Target, the ribonuclease E inhibitor RraB from Burkholderiaceae (possibly a single domain of it): MKSEDFQIKWLDQIDEDRASAFVFPEEHAHLKAQYDLADLASTALMLEHAKNAGDLPERLRRIRHVTYFTSERMSRKFVKNLASNGFIDVEVMKFIGEPLWRVDFFRVGNATLPNMAHWDCITKKMAEKAGGEYDGCEFPIMTTDVPDELLQPERDCPSYSIAAPPWIVQTENDNRSTRLHALHNA

Starting binder, a 69-residue minibinder: MLRFDPDADAAFLVRRRRGDGEFEILLVQFFRDGSVKVKSPDGDVDLDEDERRYLARQYEALRRRRRRR

A model of the two together, with the target as the first chain:
């Protein structure tokens, strides 16, 4: 059943006080001791939105993670660290005229809170250790099972490309974001 | 309200960082006629051609995978 009245603030990061007060489902309450509460609450909120959009959280999907680095050396260090963790289809994009590299990488998994919290934590730590920043993730809404063929890697090796950078005009704190705003903080 | 349009060919949930450091969550829906709808909690989002192309990469990858079966 879709909720017509679901109202969750998409544009605000949950601060620590609100994160401490966040009520998790009983089956996931134990995760509060394992993860940063603000990160966990943000992930839980994202997954609740996915569920309201019709997602079946236990279904496998290709989950894309996004990171940014300010040097090529940092991005290459990060890419090496991805190889042993089951990440696939690594894409490295260098932005023309900017000291900015974006690394996208995928993992097949479900959109349950334990799984998402685990890999968000790992990818964030890996990016920070290499000197970069974790920017976010994206995944398809899964309303049915998909054949295993749709989950397979597209490439055996990292893909490298060059692009003209979008640029971000910071106008207000509560504006809707565009992809240009997402790149500003890299 | 973020709802999967039943006519959409695919939909993606995107969590990304904004320029102010806050995360945003978008529902991106792709249709067979090539159109894209991007929703936020504040309503539909208008995209220029570059932004639309940036978001379409995941959909095109999905379509390529579907054709390989």
């Amino acid at each position: 059943m879709k909720s017509e009245d679901f109202q969750i603030k998409w544009l605000d990061q949950i601060d620590e006080d609100r994160a401490s007060a966040f009520v998790f489902p009983e089956e996931h309450a134990h995760l509060k001791a394992q993860y940063d509460l603000a990160d966990l609450a943000s992930t839980a909120l994202m997954l609740e939105h996915a569920k309201n959009a019709g997602d079946l959280p236990e279904r496998l999907r290709r989950i894309r993670h996004v990171t940014y680095f300010t040097s090529e050396r940092m991005s290459r260090k990060f890419v090496k660290n991805l190889a042993s963790n089951g990440f696939i289809d690594v894409e490295v994009m260098k932005f023309i005229g900017e000291p900015l590299w974006r690394v996208d990488f995928f993992r097949v998994g479900n959109a349950t809170l334990p799984n998402m919290a685990h890999w968000d934590c790992i990818t964030k730590k890996m990016a920070e250790k290499a000197g970069g920043e974790y920017d976010g993730c994206e995944f398809p809404i899964m309303t049915t099972d998909v054949p295993d063929e749709l989950l397979q890697p597209e490439r055996d090796c990292p893909s490298y490309s060059i692009a003209a950078p979008p640029w971000i005009v910071q106008t207000e704190n509560d504006n809707r974001s565009t992809r240009l705003h997402a790149l500003h903080n890299a | 309200m973020l709802r999967f349009d039943p006519d959409a060919d695919a939909a993606f949930l995107v969590r990304r960082r904004r320029g102010d450091g806050e995360f945003e969550i978008l529902l991106v829906q792709f249709f067979r006629d090539g159109s894209v709808k991007v929703k936020s909690p504040d309503g539909d989002v208008d995209l220029d051609e570059d932004e639309r192309r940036y978001l379409a990469r995941q959909y095109e990858a999905l379509r390529r995978r579907r054709r390989r079966r």

The site centered on the target's stretch from D135 to I141, which paired with the binder's first strand through backbone hydrogen bonds. On one side, the binder's side chains met a helical surface bearing target M46, H49, A50 and A53. On the other, the binder's helix lay over target R62, R64, E91, R102 and F106. Nothing here was measured; every structure and outcome was computed. In each round, a script made substitutions in the parent sequence, meaning the best design up to that point.

## Round 1: V14L, L27W and D50R

In the binder, first-strand V14 rested on target E138, second-strand L27 touched target A53, and helical D50 had no lasting partner. The variant showed far poorer predicted binding and was dropped. It could not be placed reliably on the target. Two larger side chains may have crowded the interface, though the added positive charge could also have contributed.

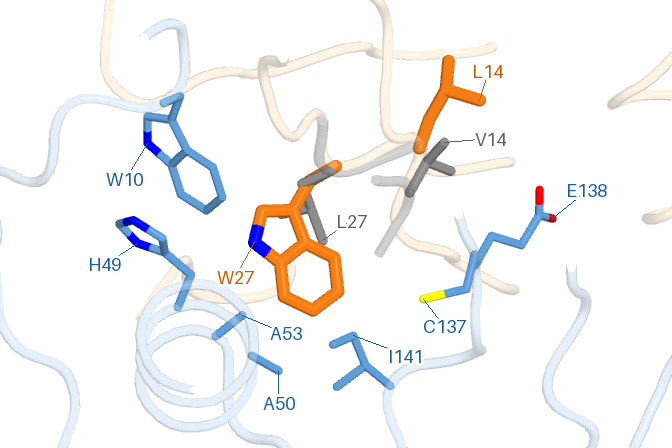
V14L and L27W, overlaid on the parent pose near target E138 and A53, with old side chains in gray, new ones in orange and target residues in blue. Here and below, any dashes link polar atoms that lie close in one sampled model; the text goes by what most predictions agree on, which may be fewer bonds.

## Round 2: K39M and Y54M

Binder K39, in the third strand, made no regular target contact, while helical Y54 lay against target R102 and hydrogen-bonded to it. Owing to this pair, the modelled complex strengthened, and the variant became the parent sequence. M39 stayed off the target, and M54 still touched R102 without the hydrogen bond. The binder shifted, and its Q58 gained a hydrogen bond to target E138. A flexible methionine may have let the helix settle better than a rigid ring did.

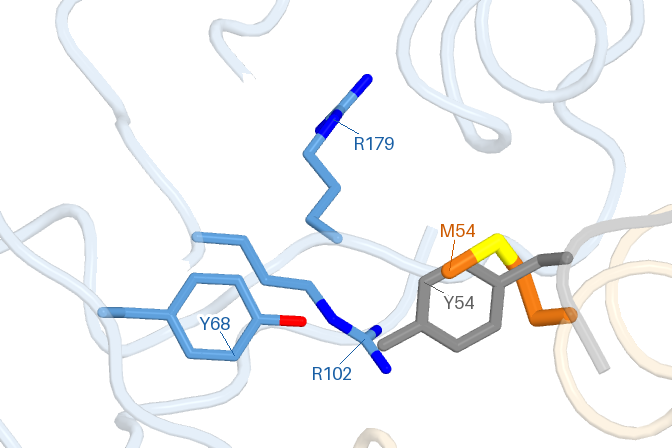
Y54M beside target Y68, R102 and R179.

## Round 3: F4I and V14T

The binder's loop residue F4 now leaned on target A53, and V14 on target E138. Our model estimated that the substitutions greatly diminished binding, so neither was kept. I4 moved to target I141, while T14 stayed on E138. Binder R15 lost both its salt bridge to target D120 and its backbone bond to C137, and binder Q58 lost its new hydrogen bond. Either substitution may have unsettled the strand pairing.

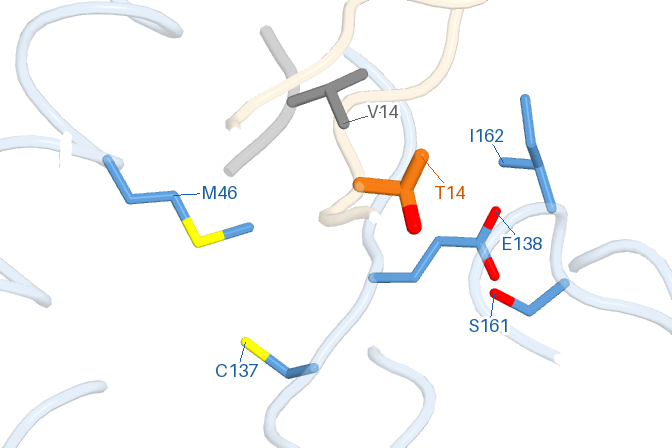
V14T near target C137 and E138.

## Round 4: F12M and R57H

The ring of binder F12 covered target F139 and P140. Helical R57 formed a salt bridge with target E91, despite lying near the like-charged target R64. The predicted verdict was reduced binding, and the parent sequence stood. M12 kept the ring's partners and added E138, but H57 lost touch with the target, and binder Q58 left E138. Shorter and mostly uncharged, histidine was probably a poor partner for E91, although F12M may have shared the cost.

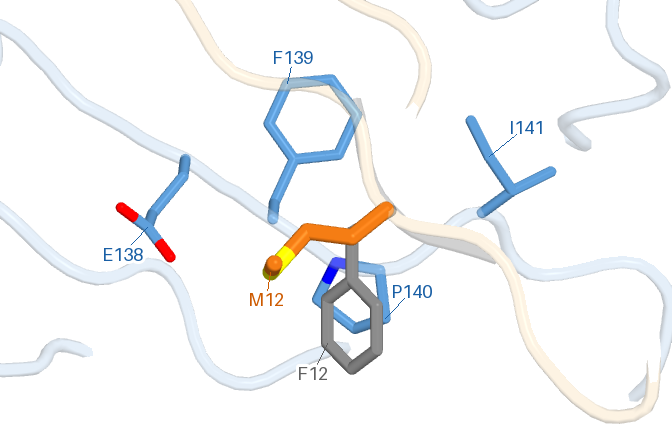
F12M against target E138, F139, P140 and I141.

## Round 5: E22S and R57K

Binder E22, in the second strand, had no persistent partner, and R57 paired with target E91. With these substitutions, binding was expected to decrease relative to the parent sequence, which was retained. S22 only grazed target D12, and K57 preserved the salt bridge, so the contacts left the decline unexplained.

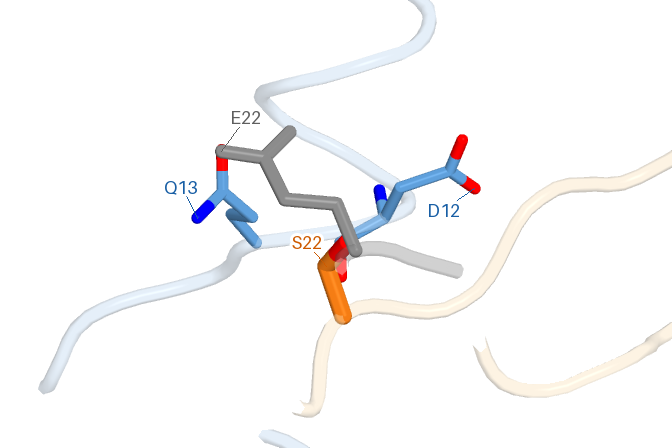
E22S near target D12 and Q13.

## Round 6: F4S and R15E

Binder F4 touched target A53. R15, in the first strand, lay on target M46, formed a salt bridge with D120 and bonded to C137 through its backbone. The variant showed much poorer computed binding and was discarded. No dependable arrangement of the complex emerged. Glutamate would have faced the like charge of D120, a plausible cause, while serine removed a hydrophobic contact.

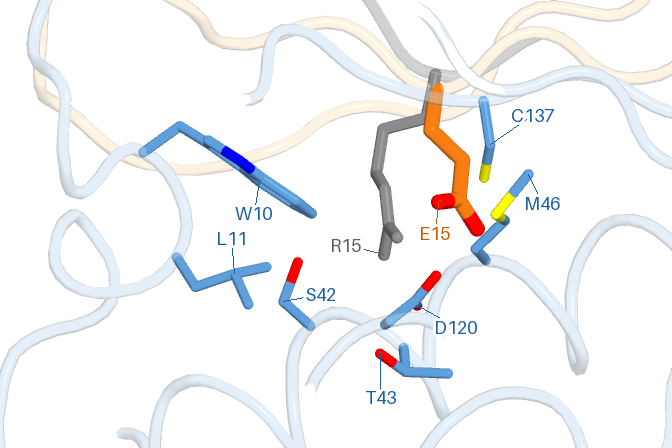
R15E, overlaid on the parent pose near target T43, M46 and D120.

## Round 7: L13P and G21H

Binder L13 nestled among target M46, A50 and F139, and its backbone hydrogen-bonded to F139. Second-strand G21 had no regular contact. Owing to these substitutions, the modelled complex weakened sharply, and they were dropped. The binder's position became uncertain. Proline lacks a backbone NH and fits strands badly, so it likely disrupted the pairing, though G21H was not tested separately.

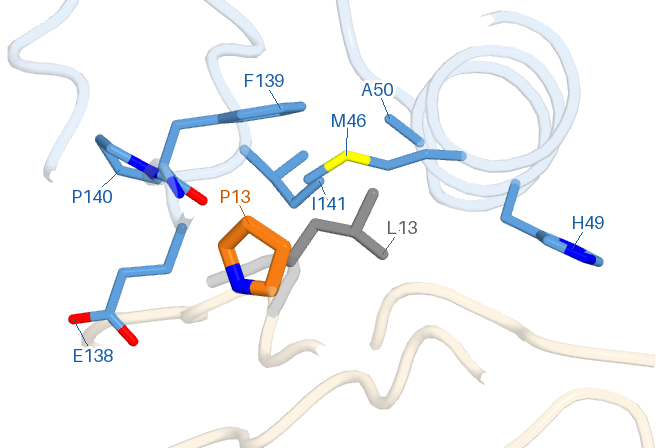
L13P, overlaid on the parent pose near target M46, A50 and F139.

## Round 8: L13R and R57L

Binder L13 occupied the hydrophobic patch at target M46, A50 and F139, and R57 paired with target E91. Our model estimated that the substitutions severely diminished binding, leaving the parent sequence in place. No trustworthy pose was found. The pair probably mismatched two sites at once, putting a charge into a nonpolar patch and removing one from a salt bridge.

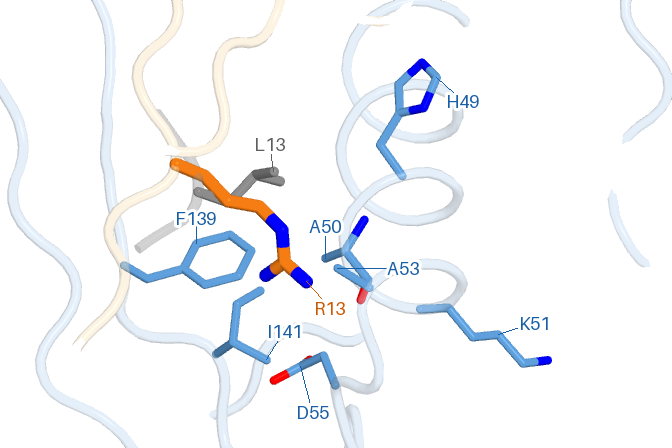
L13R, overlaid on the parent pose near target H49, A50 and F139.

## Round 9: L13E and F23W

Binder L13 sat in that same patch, while second-strand F23 lay on target D135. The computed verdict was greatly reduced binding, and the variant was set aside. It had no well-defined position on the target. Burying a charge of either sign at position 13 was probably costly, because it would lose its water without gaining a partner. The tryptophan's share could not be separated here.

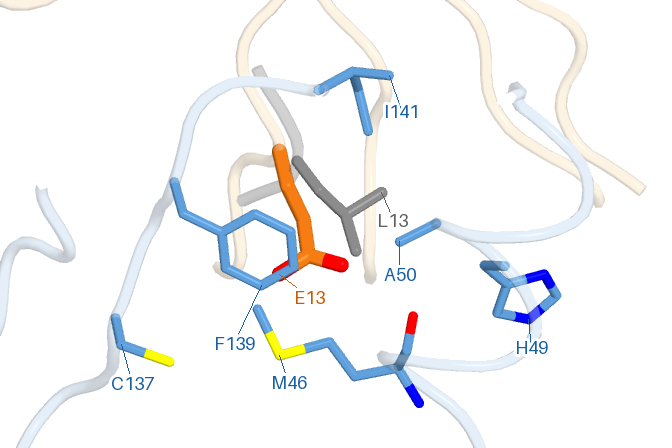
L13E, overlaid on the parent pose near target M46, A50 and F139.

## Round 10: F12I and V14G

Binder F12 covered target F139 and P140, and V14 touched target E138. For this variant, binding was expected to fall far below that of the parent sequence, so it went no further. The complex could not be modelled with confidence. Glycine may have loosened the pairing strand, and isoleucine offered less surface than the ring.

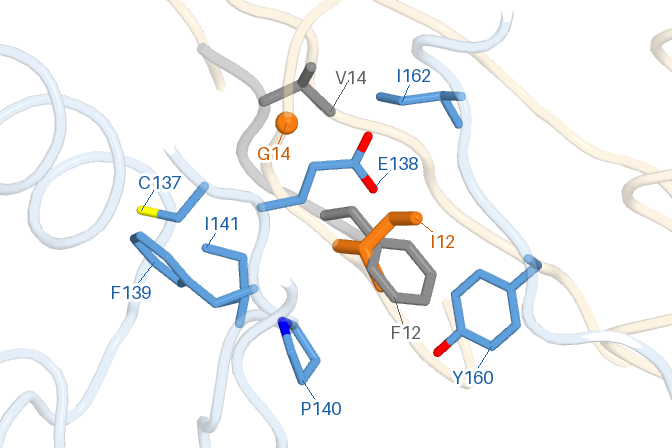
F12I and V14G beside target E138, F139 and P140.

## Round 11: L13I and Q58E

Binder L13 touched target M46, A50 and F139. Helical Q58 lay on target F106 and E138, hydrogen-bonding to the latter. The variant showed better predicted binding and became the parent sequence. I13 kept leucine's contacts and added target H49 and I141. E58 stayed on F106 and formed a salt bridge with target R62. As the binder shifted, its M54 gained a backbone hydrogen bond to target R64, and its L55 reached target E138. A strand-favoring hydrophobe and a complementary charge could each have helped.

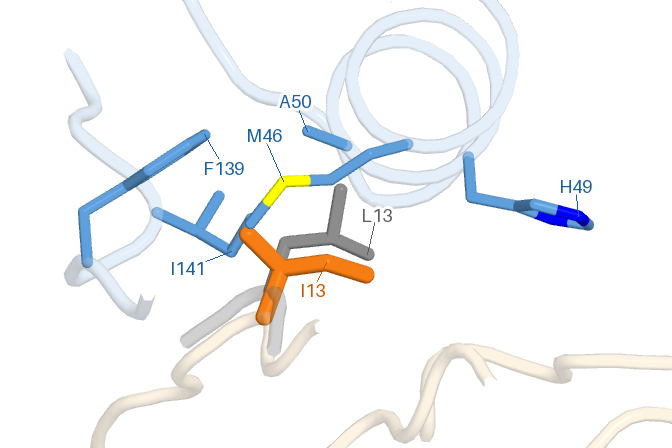
L13I among target M46, H49, A50, F139 and I141.

## Round 12: E22R and E58V

Binder E22 now touched target Q13, while E58 paired with target R62 and lay on F106. Owing to these substitutions, the predicted complex weakened greatly, and both were rejected. R22 stayed on Q13, but V58 met target P158 and Y160 instead. Binder M54 and L55 lost contacts, while other residues picked up target I162 and A163. Removing the salt bridge may have released the helix from its seat.

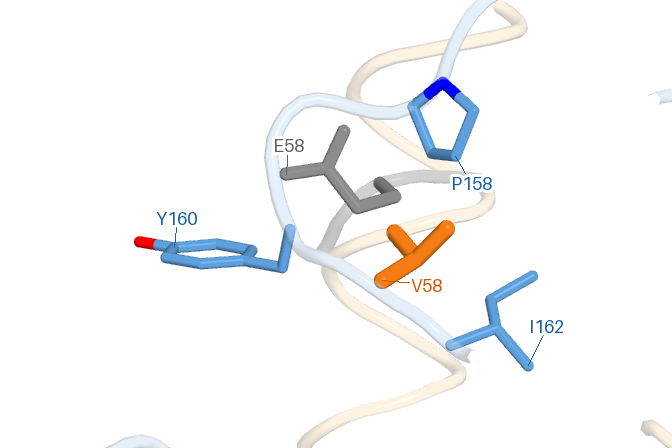
E58V near target P158, Y160 and I162, with the old binder overlaid on the new pose.

## Round 13: I13G and V14H

Binder I13 filled the hydrophobic patch around target M46 and F139, and V14 rested on target E138. Our model estimated that the pair diminished binding markedly, so the parent sequence stayed. G13 retained only the backbone bond to F139, and H14 still touched E138. Binder E58 lost target R62 and approached the like-charged E91. Backbone pairing apparently could not make up for an empty patch, though histidine may also have interfered.

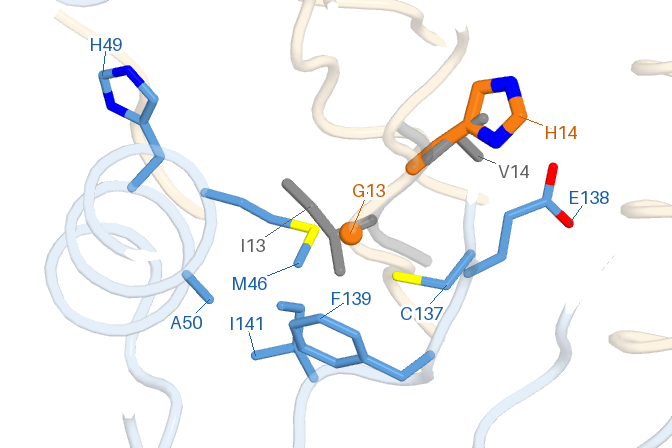
I13G and V14H near target M46, A50, E138 and F139.

## Round 14: R15M and R16A

Binder R15 hydrogen-bonded to target T43 and paired with D120, besides contacting M46 and C137. Its neighbor R16 lay near the like-charged target R179. The predicted verdict was sharply reduced binding, and neither substitution was kept. The binder found no reliable placement. Methionine could supply neither the salt bridge nor a comparable hydrogen bond, which probably outweighed any relief of repulsion at position 16.

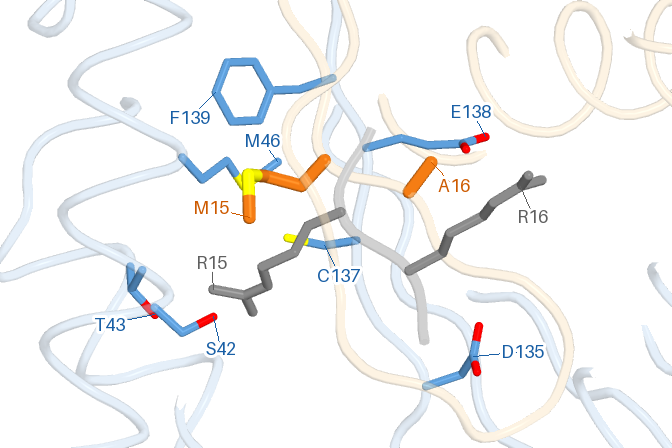
R15M and R16A, overlaid on the parent pose near target T43, M46 and C137.

## Round 15: D50N and R65D

On the binder's helix, D50 only brushed target T171, while R65 touched target L150 and sat near the like-charged R62. With these substitutions, binding was expected to increase, and the variant became the parent sequence. N50 settled against target V169, and D65 remained on L150. Removing repulsion from R62 was one likely benefit, and a neutral amide may have sat more easily beside valine.

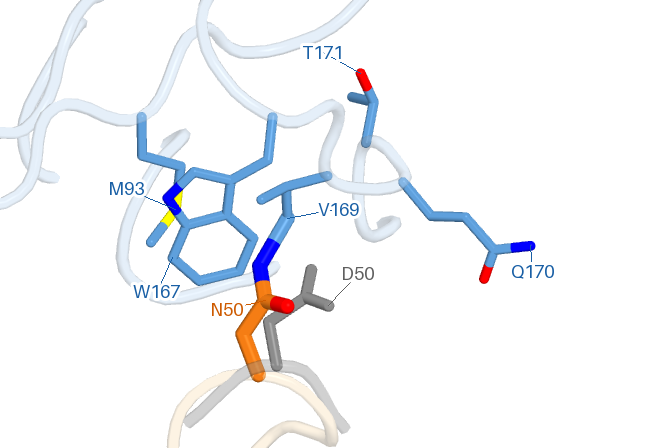
D50N near target V169 and T171.

## Round 16: R15K, R17K and P41E

Binder R15 engaged target T43, M46, D120 and C137. R17 bonded to target D135 through its backbone but lay near the like-charged K124, and the loop residue P41 had no steady partner. The variant showed better computed binding and took over as the parent sequence. K15 preserved arginine's contacts and added target S42. K17 kept its backbone bond and formed a salt bridge with target E133, while E41 hydrogen-bonded to target H49. The gain plausibly came from adding polar partners while conserving the strand pairing, but no single substitution could be credited.

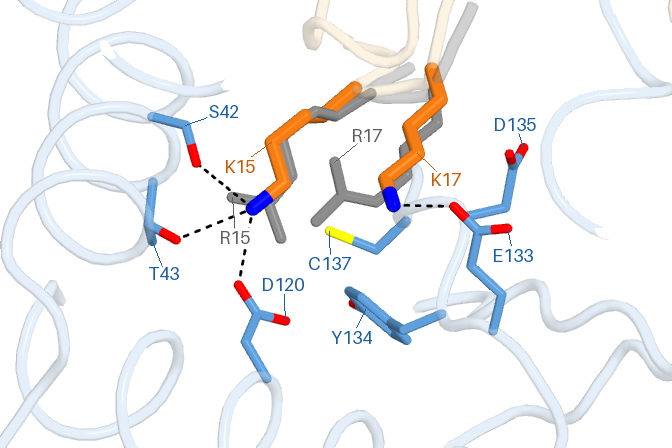
R15K and R17K near target T43, D120, E133 and D135.

## Round 17: F23W and D48T

Binder F23 now touched target S42, and the loop residue D48 lay against the like-charged target D174. With this pair, the modelled complex stayed about as strong as before, and the parent sequence was kept. W23 extended over target Y134, D135 and G136, and T48 touched D174 without the repulsion. However, binder K17 lost its backbone bond to D135, and binder E51 lost a salt bridge to target R102. Gains and losses may have cancelled.

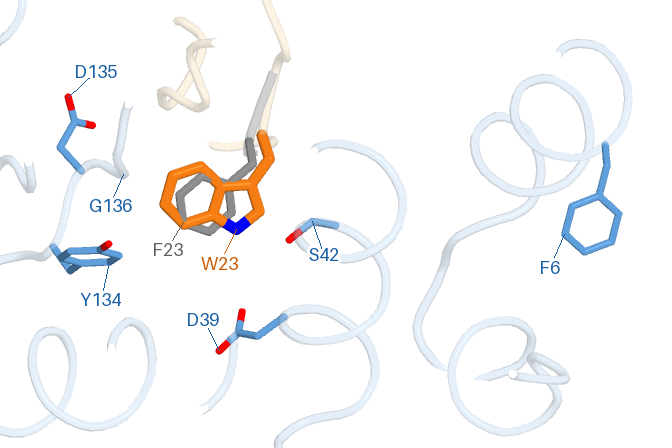
F23W near target S42, Y134, D135 and G136.

## Round 18: F23W, V36I and S40T

Binder F23 rested on target S42, while third-strand V36 and the loop residue S40 made no lasting target contact. Our model estimated that the substitutions greatly diminished binding, and they were dropped. W23 spread as before and added a hydrogen bond to target D39, while I36 and T40 stayed off the target. The same K17 and E51 bonds were lost, along with binder D48's contact with target D174. Since tryptophan had been tolerated alongside D48T, the bulkier residues at 36 and 40 may have disturbed the binder's own packing.

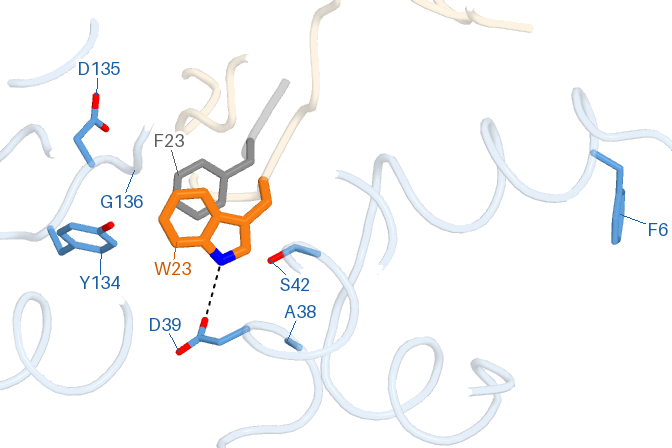
F23W near target D39, S42, Y134 and D135.

## The resulting design

The best design came from round 16 and carried L13I, R15K, R17K, K39M, P41E, D50N, Y54M, Q58E and R65D. It had a confidently modelled interface and was predicted to bind far better than the starting binder.

Its sequence: MLRFDPDADAAFIVKRKRGDGEFEILLVQFFRDGSVKVMSEDGDVDLDENERRMLAREYEALRRDRRRR

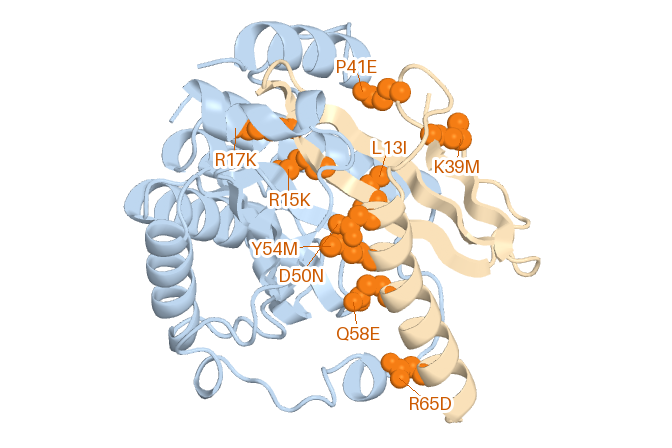
The whole complex, with the target in pale blue, the binder in pale orange and side chains that differ from the start as orange spheres.

## What this target wants from a binder

The predictions favored a binder strand, spanning positions 11 to 17, that paired with target I141, F139, C137 and D135. Position 13 suited an aliphatic side chain, isoleucine or leucine, against target M46, A50 and F139. Position 15 suited lysine or arginine for target T43 and D120, and lysine at 17 reached target E133. F12 and V14 seemed best left alone, since every variant that changed them fared worse, although always with a second substitution present.

On the binder's helix, the predictions favored methionine at 54, arginine at 57 facing target E91, and glutamate at 58 facing target R62 and R64. Asparagine at 50, aspartate at 65 and a loop glutamate at 41, beside target H49, also appeared in improved designs.

They argued against proline, glycine or a charge at 13, and against losing the positive charge at 15 or the negative charge at 58. Extra bulk at 23 added contacts without a predicted gain. Because substitutions always came in groups, each of these preferences remained an inference.